# Side-chain substitutions in a THEM4 minibinder

The binder covers a largely hydrophobic helical face of bacterial acyl-coenzyme A thioesterase THEM4, together with the neighbouring strands and loops. Methionine, leucine, valine and aromatic side chains make up much of this surface, with charged residues nearby.

Target sequence: MESSFECRDDYEGYPGQLHGGVIAMLLDGVMTNCLFATGRVAVTAELGIRYLHPVRTNVPALVRARVERARTRLQIVVAELIQDGKVKARASAKFLEASKPRSPQAPKPKAPSVNG

Starting design, a 94-residue minibinder: NNFFEKLKLPFVLEFYKDSDGRTYYPEEEIDFRKRTVTIRLYLVDPKGNKRLAYRVTQTKKGLTDKLIDPTLSKDLLDKAFLLTQVQYDKYFNQ

Modelled complex:
């Protein structure tokens, strides 16, 4: 799994640098989507992030993930953020497959917020 | 000021192919001001044009959705619905 992110400057922490919280959400998000692409909906049970180098705003970043280990309800997924051919951050996470029943709200009556 | 007010996560270009070989991929939008999570499933045609097939939004009041492409598989629709709830809980219900 991989994708590109524009690193817009409205996501800055320090000037010119992508906020660490945004980096964490990108890495967790690409890992979540990596599992979703395999037909799994999973909840992040454990997330570890290593911030190796500053991520520059307004420079495209490549975010990529792969499943490192798979079990019935537990997945270990890893991800990287890359800019200018250099790994800027790494993540490793444990995911548990979501087992909640679907909400009956999908067929629920017309949402009252449609027109306020 | 739009600092951290909306975040769109990266796309998966080949998330799911139905029996017709169509590719659906998700887009996640987190709106920290409104405290909402929206998942959009897009269909990509062979020319690379994408169009919205399904949208799900979770708010504190509940979940709303709109099915735009009725050929979307029930399984994928249900998983997008569940993913939206899971992601909302992650950001706003801890």
């Amino acid at each position: 799994m991989e994708s590109s992110f524009e690193c817009r400057d409205d996501y800055e922490g320090y000037p010119g640098q992508l906020h660490g919280g945004v980096i964490a959400m990108l890495l967790d998000g690409v890992m979540t989507n990596c599992l979703f692409a395999t037909g799994r909906v999973a909840v992040t049970a454990e997330l570890g992030i290593r911030y190796l180098h500053p991520v520059r705003t307004n420079v495209p970043a490549l975010v990529r993930a792969r499943v490192e280990r798979a079990r019935t309800r537990l997945q270990i997924v890893v991800a990287e953020l890359i800019q200018d051919g250099k790994v800027k951050a790494r993540a490793s996470a444990k995911f548990l497959e979501a087992s909640k029943p679907r909400s009956p709200q999908a067929p629920k009556p017309k949402a009252p917020s449609v027109n306020g | 000021n739009n600092f951290f007010e909306k975040l769109k996560l990266p796309f998966v270009l080949e998330f799911y192919k139905d029996s017709d070989g169509r590719t659906y991929y998700p887009e996640e939008e987190i709106d920290f001001r409104k405290r909402t999570v929206t998942i959009r499933l897009y269909l990509v045609d062979p020319k690379g044009n994408k169009r919205l097939a399904y949208r799900v939004t979770q708010t504190k009041k509940g979940l709303t959705d709109k099915l735009i492409d009725p050929t979307l598989s029930k399984d994928l629709l249900d998983k997008a619905f569940l993913l939206t709830q899971v992601q909302y809980d992650k950001y706003f219900n801890q």

All structures and outcomes here are computed, not measured in a lab. Each trial substitutes binder residues in the working design, meaning the best design so far.

## 1. Phe4 to Trp, Pro10 to Tyr and Gln85 to His

Binder Phe4, in the first helix, rests against target Tyr11 and Val22, loop residue Pro10 meets target Ser3 and Leu26, and Gln85, in the second helix, has no stable contact. Together, the substitutions are predicted to neither help nor hurt binding, and none is kept.

The binder shifts, bringing Trp4 against target Met25, while Tyr10 and His85 find no lasting partner. Binder Leu7, Leu9 and Phe11 gain packing and Leu76 loses target Phe36, so gains and losses may cancel.

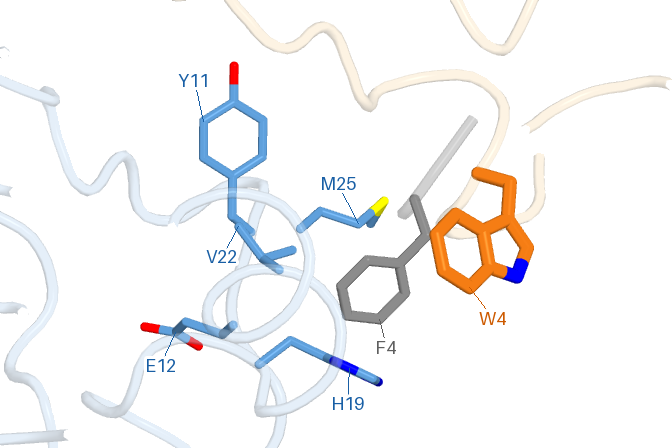
Phe4 to Trp near target Tyr11, Val22 and Met25, with the old side chain gray, the new one orange and target residues blue. Only one of the repeated predictions is pictured each time, with dashes for its possible hydrogen bonds; the text goes by what most predictions agree on, which may be fewer bonds.

## 2. Lys90 to Arg

Binder Lys90, in the second helix, forms a salt bridge with target Asp28. Arginine pushes predicted binding downward, so lysine stays.

The variant cannot be placed reliably on the target. Since the charge is unchanged, the broader guanidinium group may be a poorer fit.

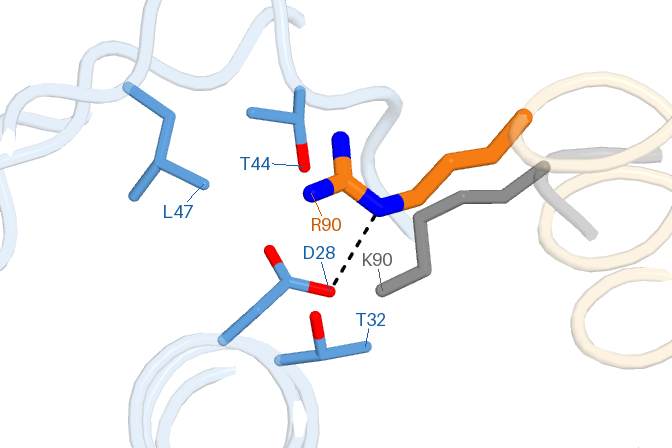
Lys90 to Arg near target Asp28, Thr32, Thr44 and Leu47.

## 3. Phe15 to Leu

Binder Phe15, in the first strand, only grazes target Ala37. With leucine, modelled affinity holds steady, and the working design is unchanged.

Leu15 has no persistent contact, while binder Leu13 picks up target Glu2. The ring probably contributes little in this pose.

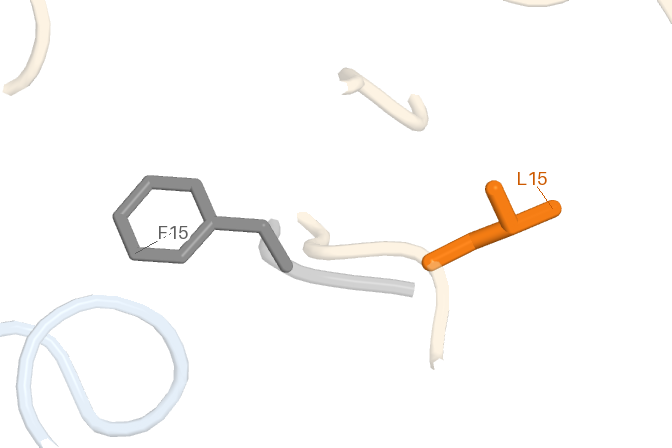
Phe15 to Leu, with the old binder overlaid on the new pose and no target residue close enough to show.

## 4. Lys74 to Arg

Binder Lys74 sits in the second helix without a regular target partner. The arginine variant is predicted to bind as tightly as the working design and is set aside.

Arg74 also stays unengaged, which likely explains why either positive side chain serves.

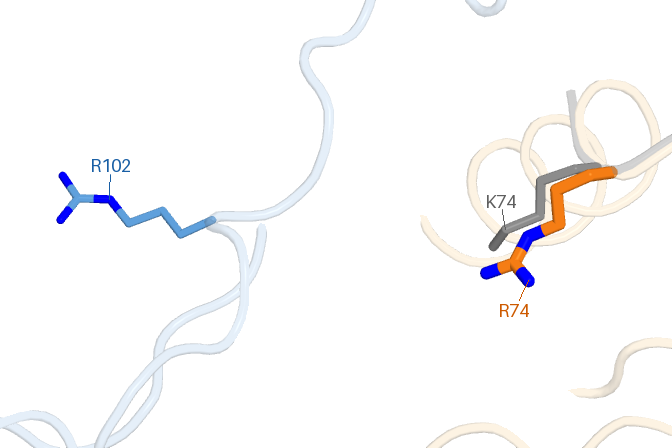
Lys74 to Arg near target Arg102.

## 5. Phe32 to Val

Binder Phe32 reaches from a loop to target Met25. Valine is predicted to hurt binding badly, so phenylalanine remains.

No dependable pose emerges. A broad aromatic ring suits methionine's flexible, polarizable side chain, and the short, branched valine probably cannot span the same distance.

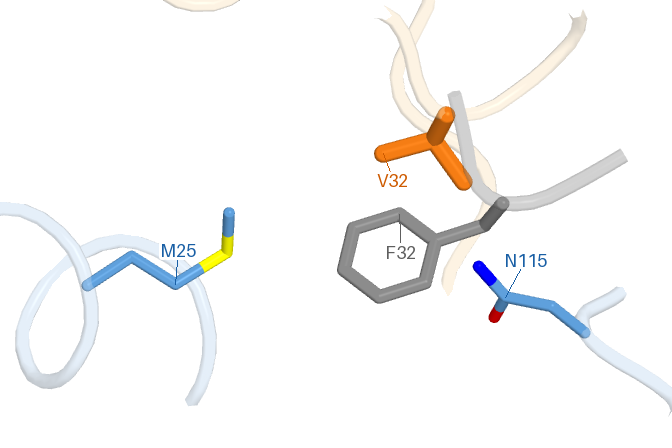
Phe32 to Val near target Met25 and Asn115.

## 6. Phe81 to His

Binder Phe81, in the second helix, lies against target Gln105. Histidine leaves computed binding basically where it is and is not adopted.

His81 holds no consistent contact. Packing against this part of the target's proline-rich tail therefore seems to be worth little.

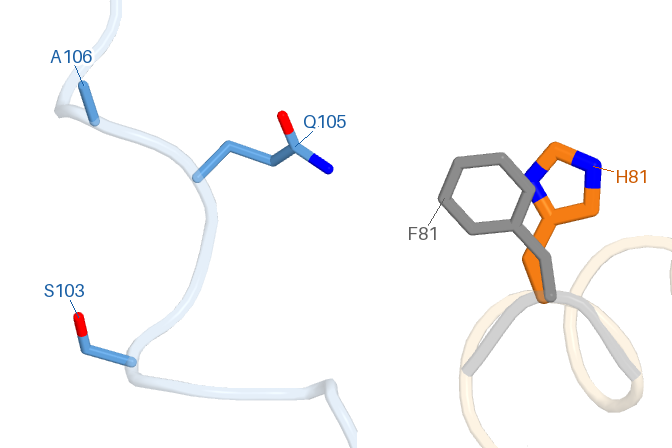
Phe81 to His near target Ser103, Gln105 and Ala106.

## 7. Lys6 to Glu

Binder Lys6, in the first helix, makes a backbone hydrogen bond to target Tyr11. With glutamate, predicted affinity goes down, and the substitution is dropped.

The binder moves, and Glu6 merely brushes target Tyr11. The reversed charge may disfavour the acidic target loop containing Asp10 and Glu12, disturbing the hydrogen bond indirectly.

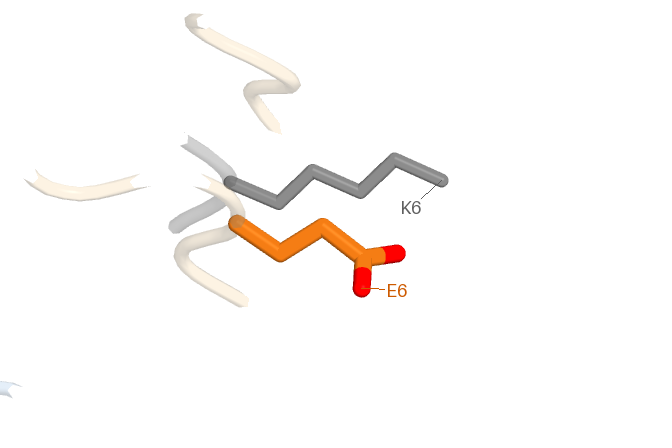
Lys6 to Glu, with no target residue near enough to draw.

## 8. Leu9 to Ala

Binder Leu9, in the loop after the first helix, contacts target Leu26. The alanine variant is modelled as an equally tight binder, so the working design stands.

The pose changes and Ala9 has no stable partner. The leucine contact appears dispensable, perhaps because the movement compensates for it.

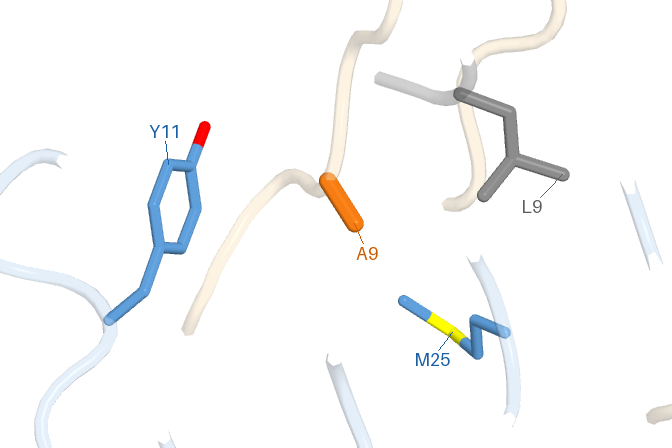
Leu9 to Ala near target Tyr11 and Met25, with the old binder overlaid on the new pose.

## 9. Asp65 to Glu

Binder Asp65, in the fifth strand, makes no sustained contact with the target. Glutamate is predicted to help binding and enters the working design.

Glu65 lightly touches target Lys108, Pro109 and Ala111. Its extra methylene may bring the negative charge closer to the basic tail, though such faint contacts do not fully explain the gain.

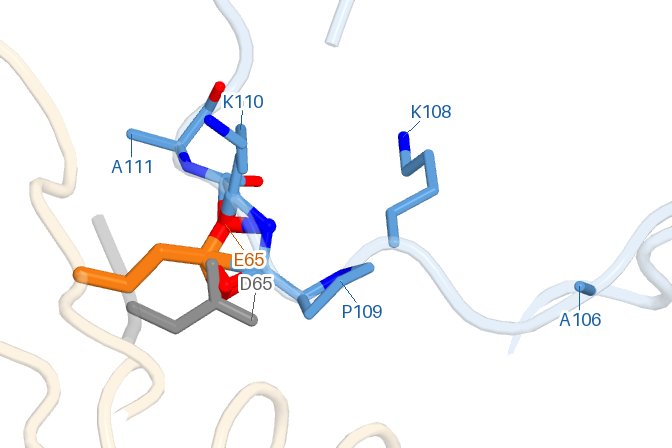
Asp65 to Glu near target Lys108, Pro109, Lys110 and Ala111.

## 10. Phe11 to Tyr

Binder Phe11, in the first strand, now lies over target Gly29 and Asn33. Tyrosine pushes expected binding neither up nor down and is not retained.

In a shifted pose, Tyr11 of the binder makes a backbone hydrogen bond to target Ser3. Binder Phe4 gains target Met25 and binder Leu82 gains target Pro101, possibly offsetting the lost ring packing.

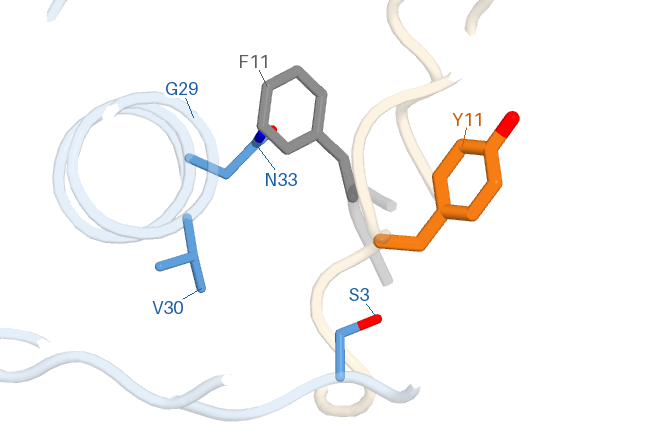
Phe11 to Tyr near target Ser3, Gly29, Val30 and Asn33.

## 11. Pro10 to Phe

Binder Pro10 sits against target Phe5 and Leu26 in the working design. Under this substitution, computed affinity holds steady, and proline stays.

Phe10 only skims target Ser3 as the binder repositions. Binder Phe4, Leu7 and Phe11 gain packing along the target helix, while binder Lys79 loses target Phe36. As in trial 1, the interface seems to trade one set of contacts for another.

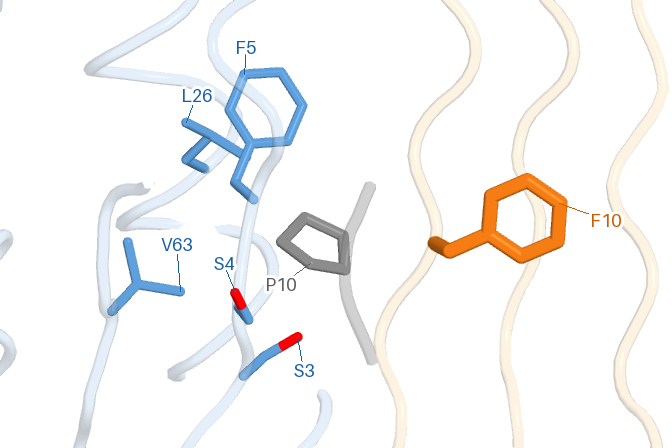
Pro10 to Phe near target Ser3, Phe5 and Leu26.

## 12. Leu13 to Phe

Binder Leu13, in the first strand, touches target Asn33 and Ala37. The resulting binder is predicted to be as tight as the working design, which keeps its leucine.

Phe13 lies against target Glu2 and Ser3, with a hydrogen bond between its backbone and that of Glu2. Binder Lys79 again loses target Phe36, so contact with the target strand apparently just replaces contact with the helix.

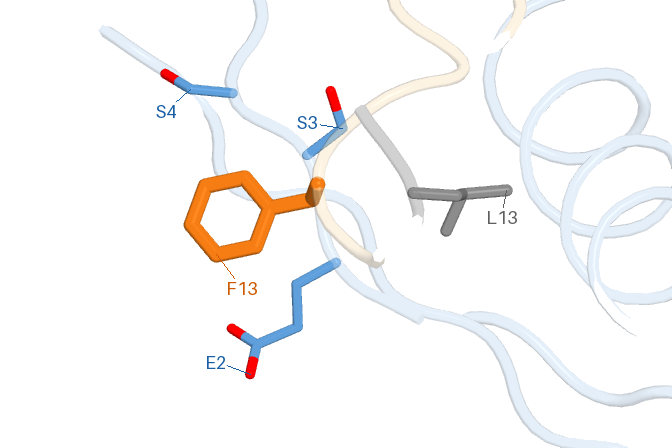
Leu13 to Phe near target Glu2, Ser3 and Ser4, with the old binder overlaid on the new pose.

## 13. Leu82 to Phe

Binder Leu82, in the second helix, rests on target Val41. Phenylalanine hurts modelled binding and is discarded.

Phe82 retains that contact and adds target Ala98, Ser99 and Lys100, while binder Leu9 loses target Met25. Touching more residues need not mean fitting better, and the rigid ring may crowd a site that suits leucine.

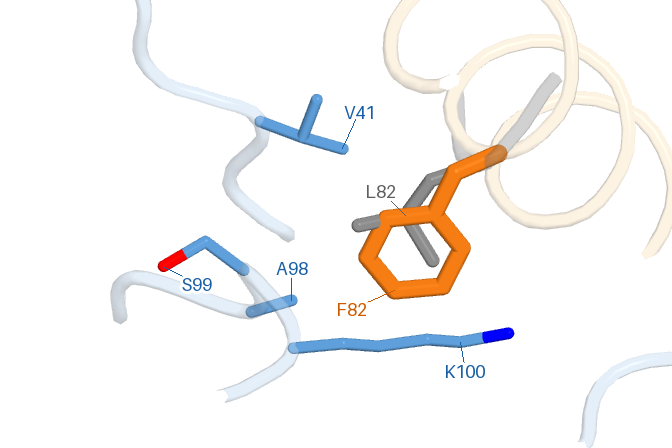
Leu82 to Phe near target Val41, Ala98, Ser99 and Lys100.

## 14. Glu5 to Asn

Binder Glu5, in the first helix, has no lasting partner on the target. Asparagine leaves predicted binding basically unmoved and is not carried forward.

Asn5 is similarly unengaged. Binder Leu9 loses target Met25 here too, suggesting that this loss alone does not explain trial 13.

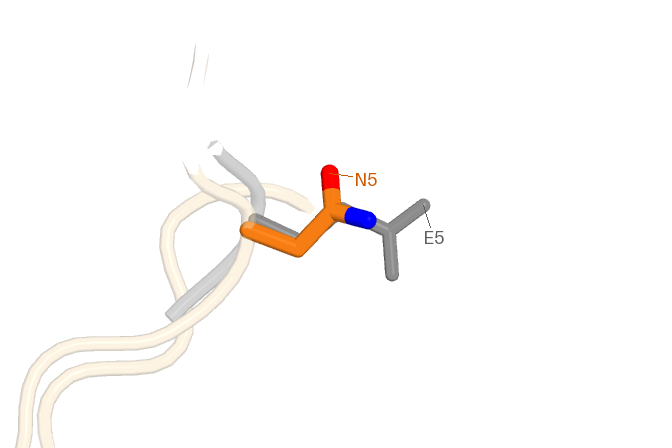
Glu5 to Asn, with no target residue within drawing range.

## 15. Pro26 to His

Binder Pro26, in the second strand, leans on target Phe36. With histidine, predicted affinity goes up, and His26 joins Glu65 in the working design.

The pose adjusts, and His26 keeps target Phe36 while packing against and hydrogen bonding to target Asn33. Imidazole offers both a flat face and polar nitrogens, which plausibly suits an aromatic ring beside an amide.

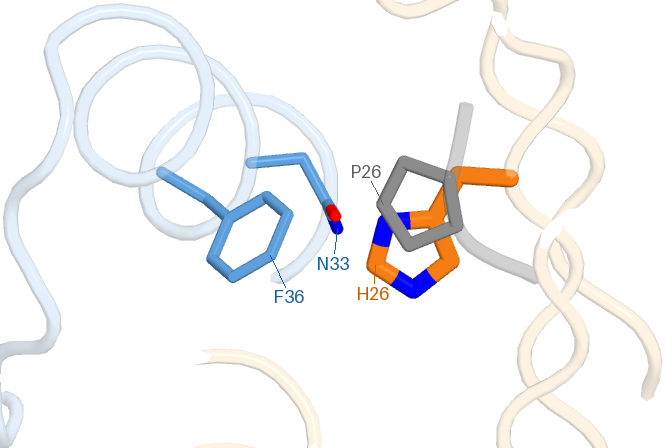
Pro26 to His near target Asn33 and Phe36.

## 16. Leu9 to Ile, Lys17 to Phe and Lys61 to Asp

Binder Leu9 now only grazes target Met25 and Leu26. Neither binder Lys17, in the first strand, nor Lys61, in a loop, has a stable contact. The combined variant is predicted to bind far more tightly than the working design and replaces it.

In the altered pose, Ile9 nestles against target Arg8, Asp10 and Tyr11, Phe17 covers target Phe36 and Ala37, and Asp61 brushes target Pro107. Binder Pro10 gains a backbone hydrogen bond to target Tyr11, and binder Phe11 gains target Phe5 and Val22. Better packing at both ends of the target helix is a likely reason, but no single substitution can take the credit.

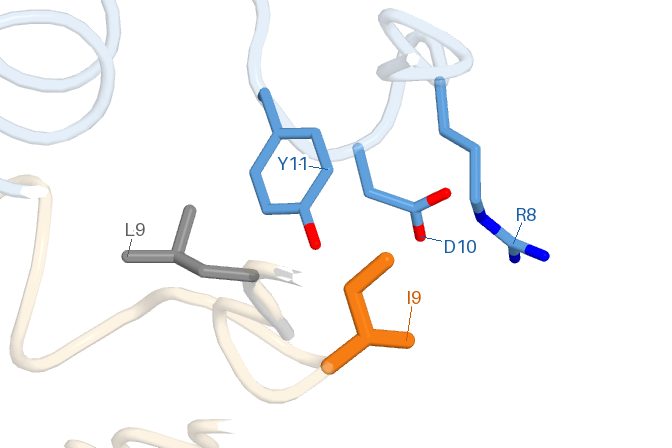
Leu9 to Ile near target Arg8, Asp10 and Tyr11, with the old binder overlaid on the new pose.

## 17. Phe11 to Met, Asp61 to Lys and Leu83 to Phe

Binder Phe11 now sits among target Phe5, Val22, Met25 and Leu26. Binder Asp61 skims target Pro107, and Leu83, in the second helix, meets target Phe36 and Val41. Together, the substitutions are predicted to hurt binding severely, and all are rejected.

The variant has no trustworthy pose from which to read contacts. Losing the ring at position 11, restoring a positive charge near the basic tail or crowding position 83 could each contribute, but their effects cannot be separated.

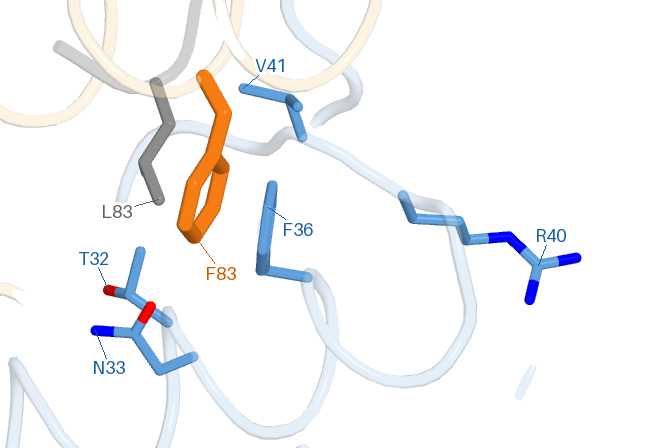
Leu83 to Phe near target Thr32, Phe36 and Val41, with the variant overlaid on the earlier design's pose.

## The final design and what THEM4 wants

The best design overall comes from trial 16 and carries Leu9 to Ile, Lys17 to Phe, Pro26 to His, Lys61 to Asp and Asp65 to Glu. Its interface is confidently modelled, and its predicted binding is far better than that of the starting design.

Final sequence: NNFFEKLKIPFVLEFYFDSDGRTYYHEEEIDFRKRTVTIRLYLVDPKGNKRLAYRVTQTKDGLTEKLIDPTLSKDLLDKAFLLTQVQYDKYFNQ

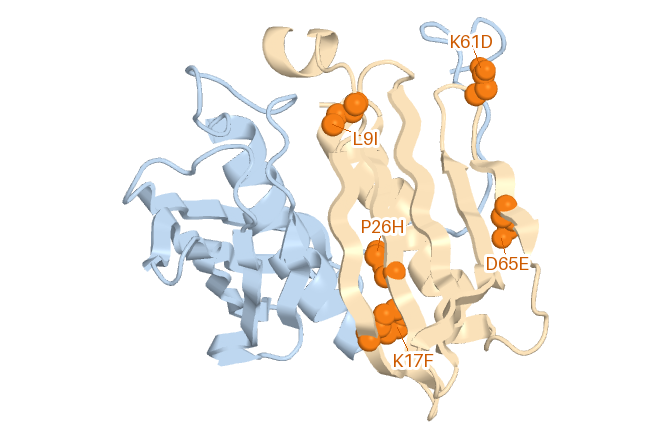
The whole final complex, with the target pale blue, the binder pale orange and side chains that differ from the start as orange spheres.

The predictions favor large hydrophobic side chains over the target helix. Binder Phe3, Phe4, Phe11, Ile30, Phe32 and Tyr91 cover the patch formed by target Val22, Met25 and Leu26, while binder Leu7 and Ile9 meet target Tyr11. At the other end, binder Phe17, Lys79, Leu82 and Leu83 surround target Phe36 and Val41. Binder position 26 favors a ring that can also hydrogen bond to target Asn33.

Around this packing, the predictions favor complementary charges. Binder Lys90 pairs with target Asp28, binder Asp89 with target Lys100, and binder Glu65 and Asp78 with target Arg102.

The binder changes that the predictions advise against are shrinking Phe32 to valine, making Lys6 acidic, enlarging Leu82 to phenylalanine, exchanging Lys90 for arginine, and combining Met11, Lys61 and Phe83. They favor side chains matched in size and shape as well as in charge or hydrophobicity.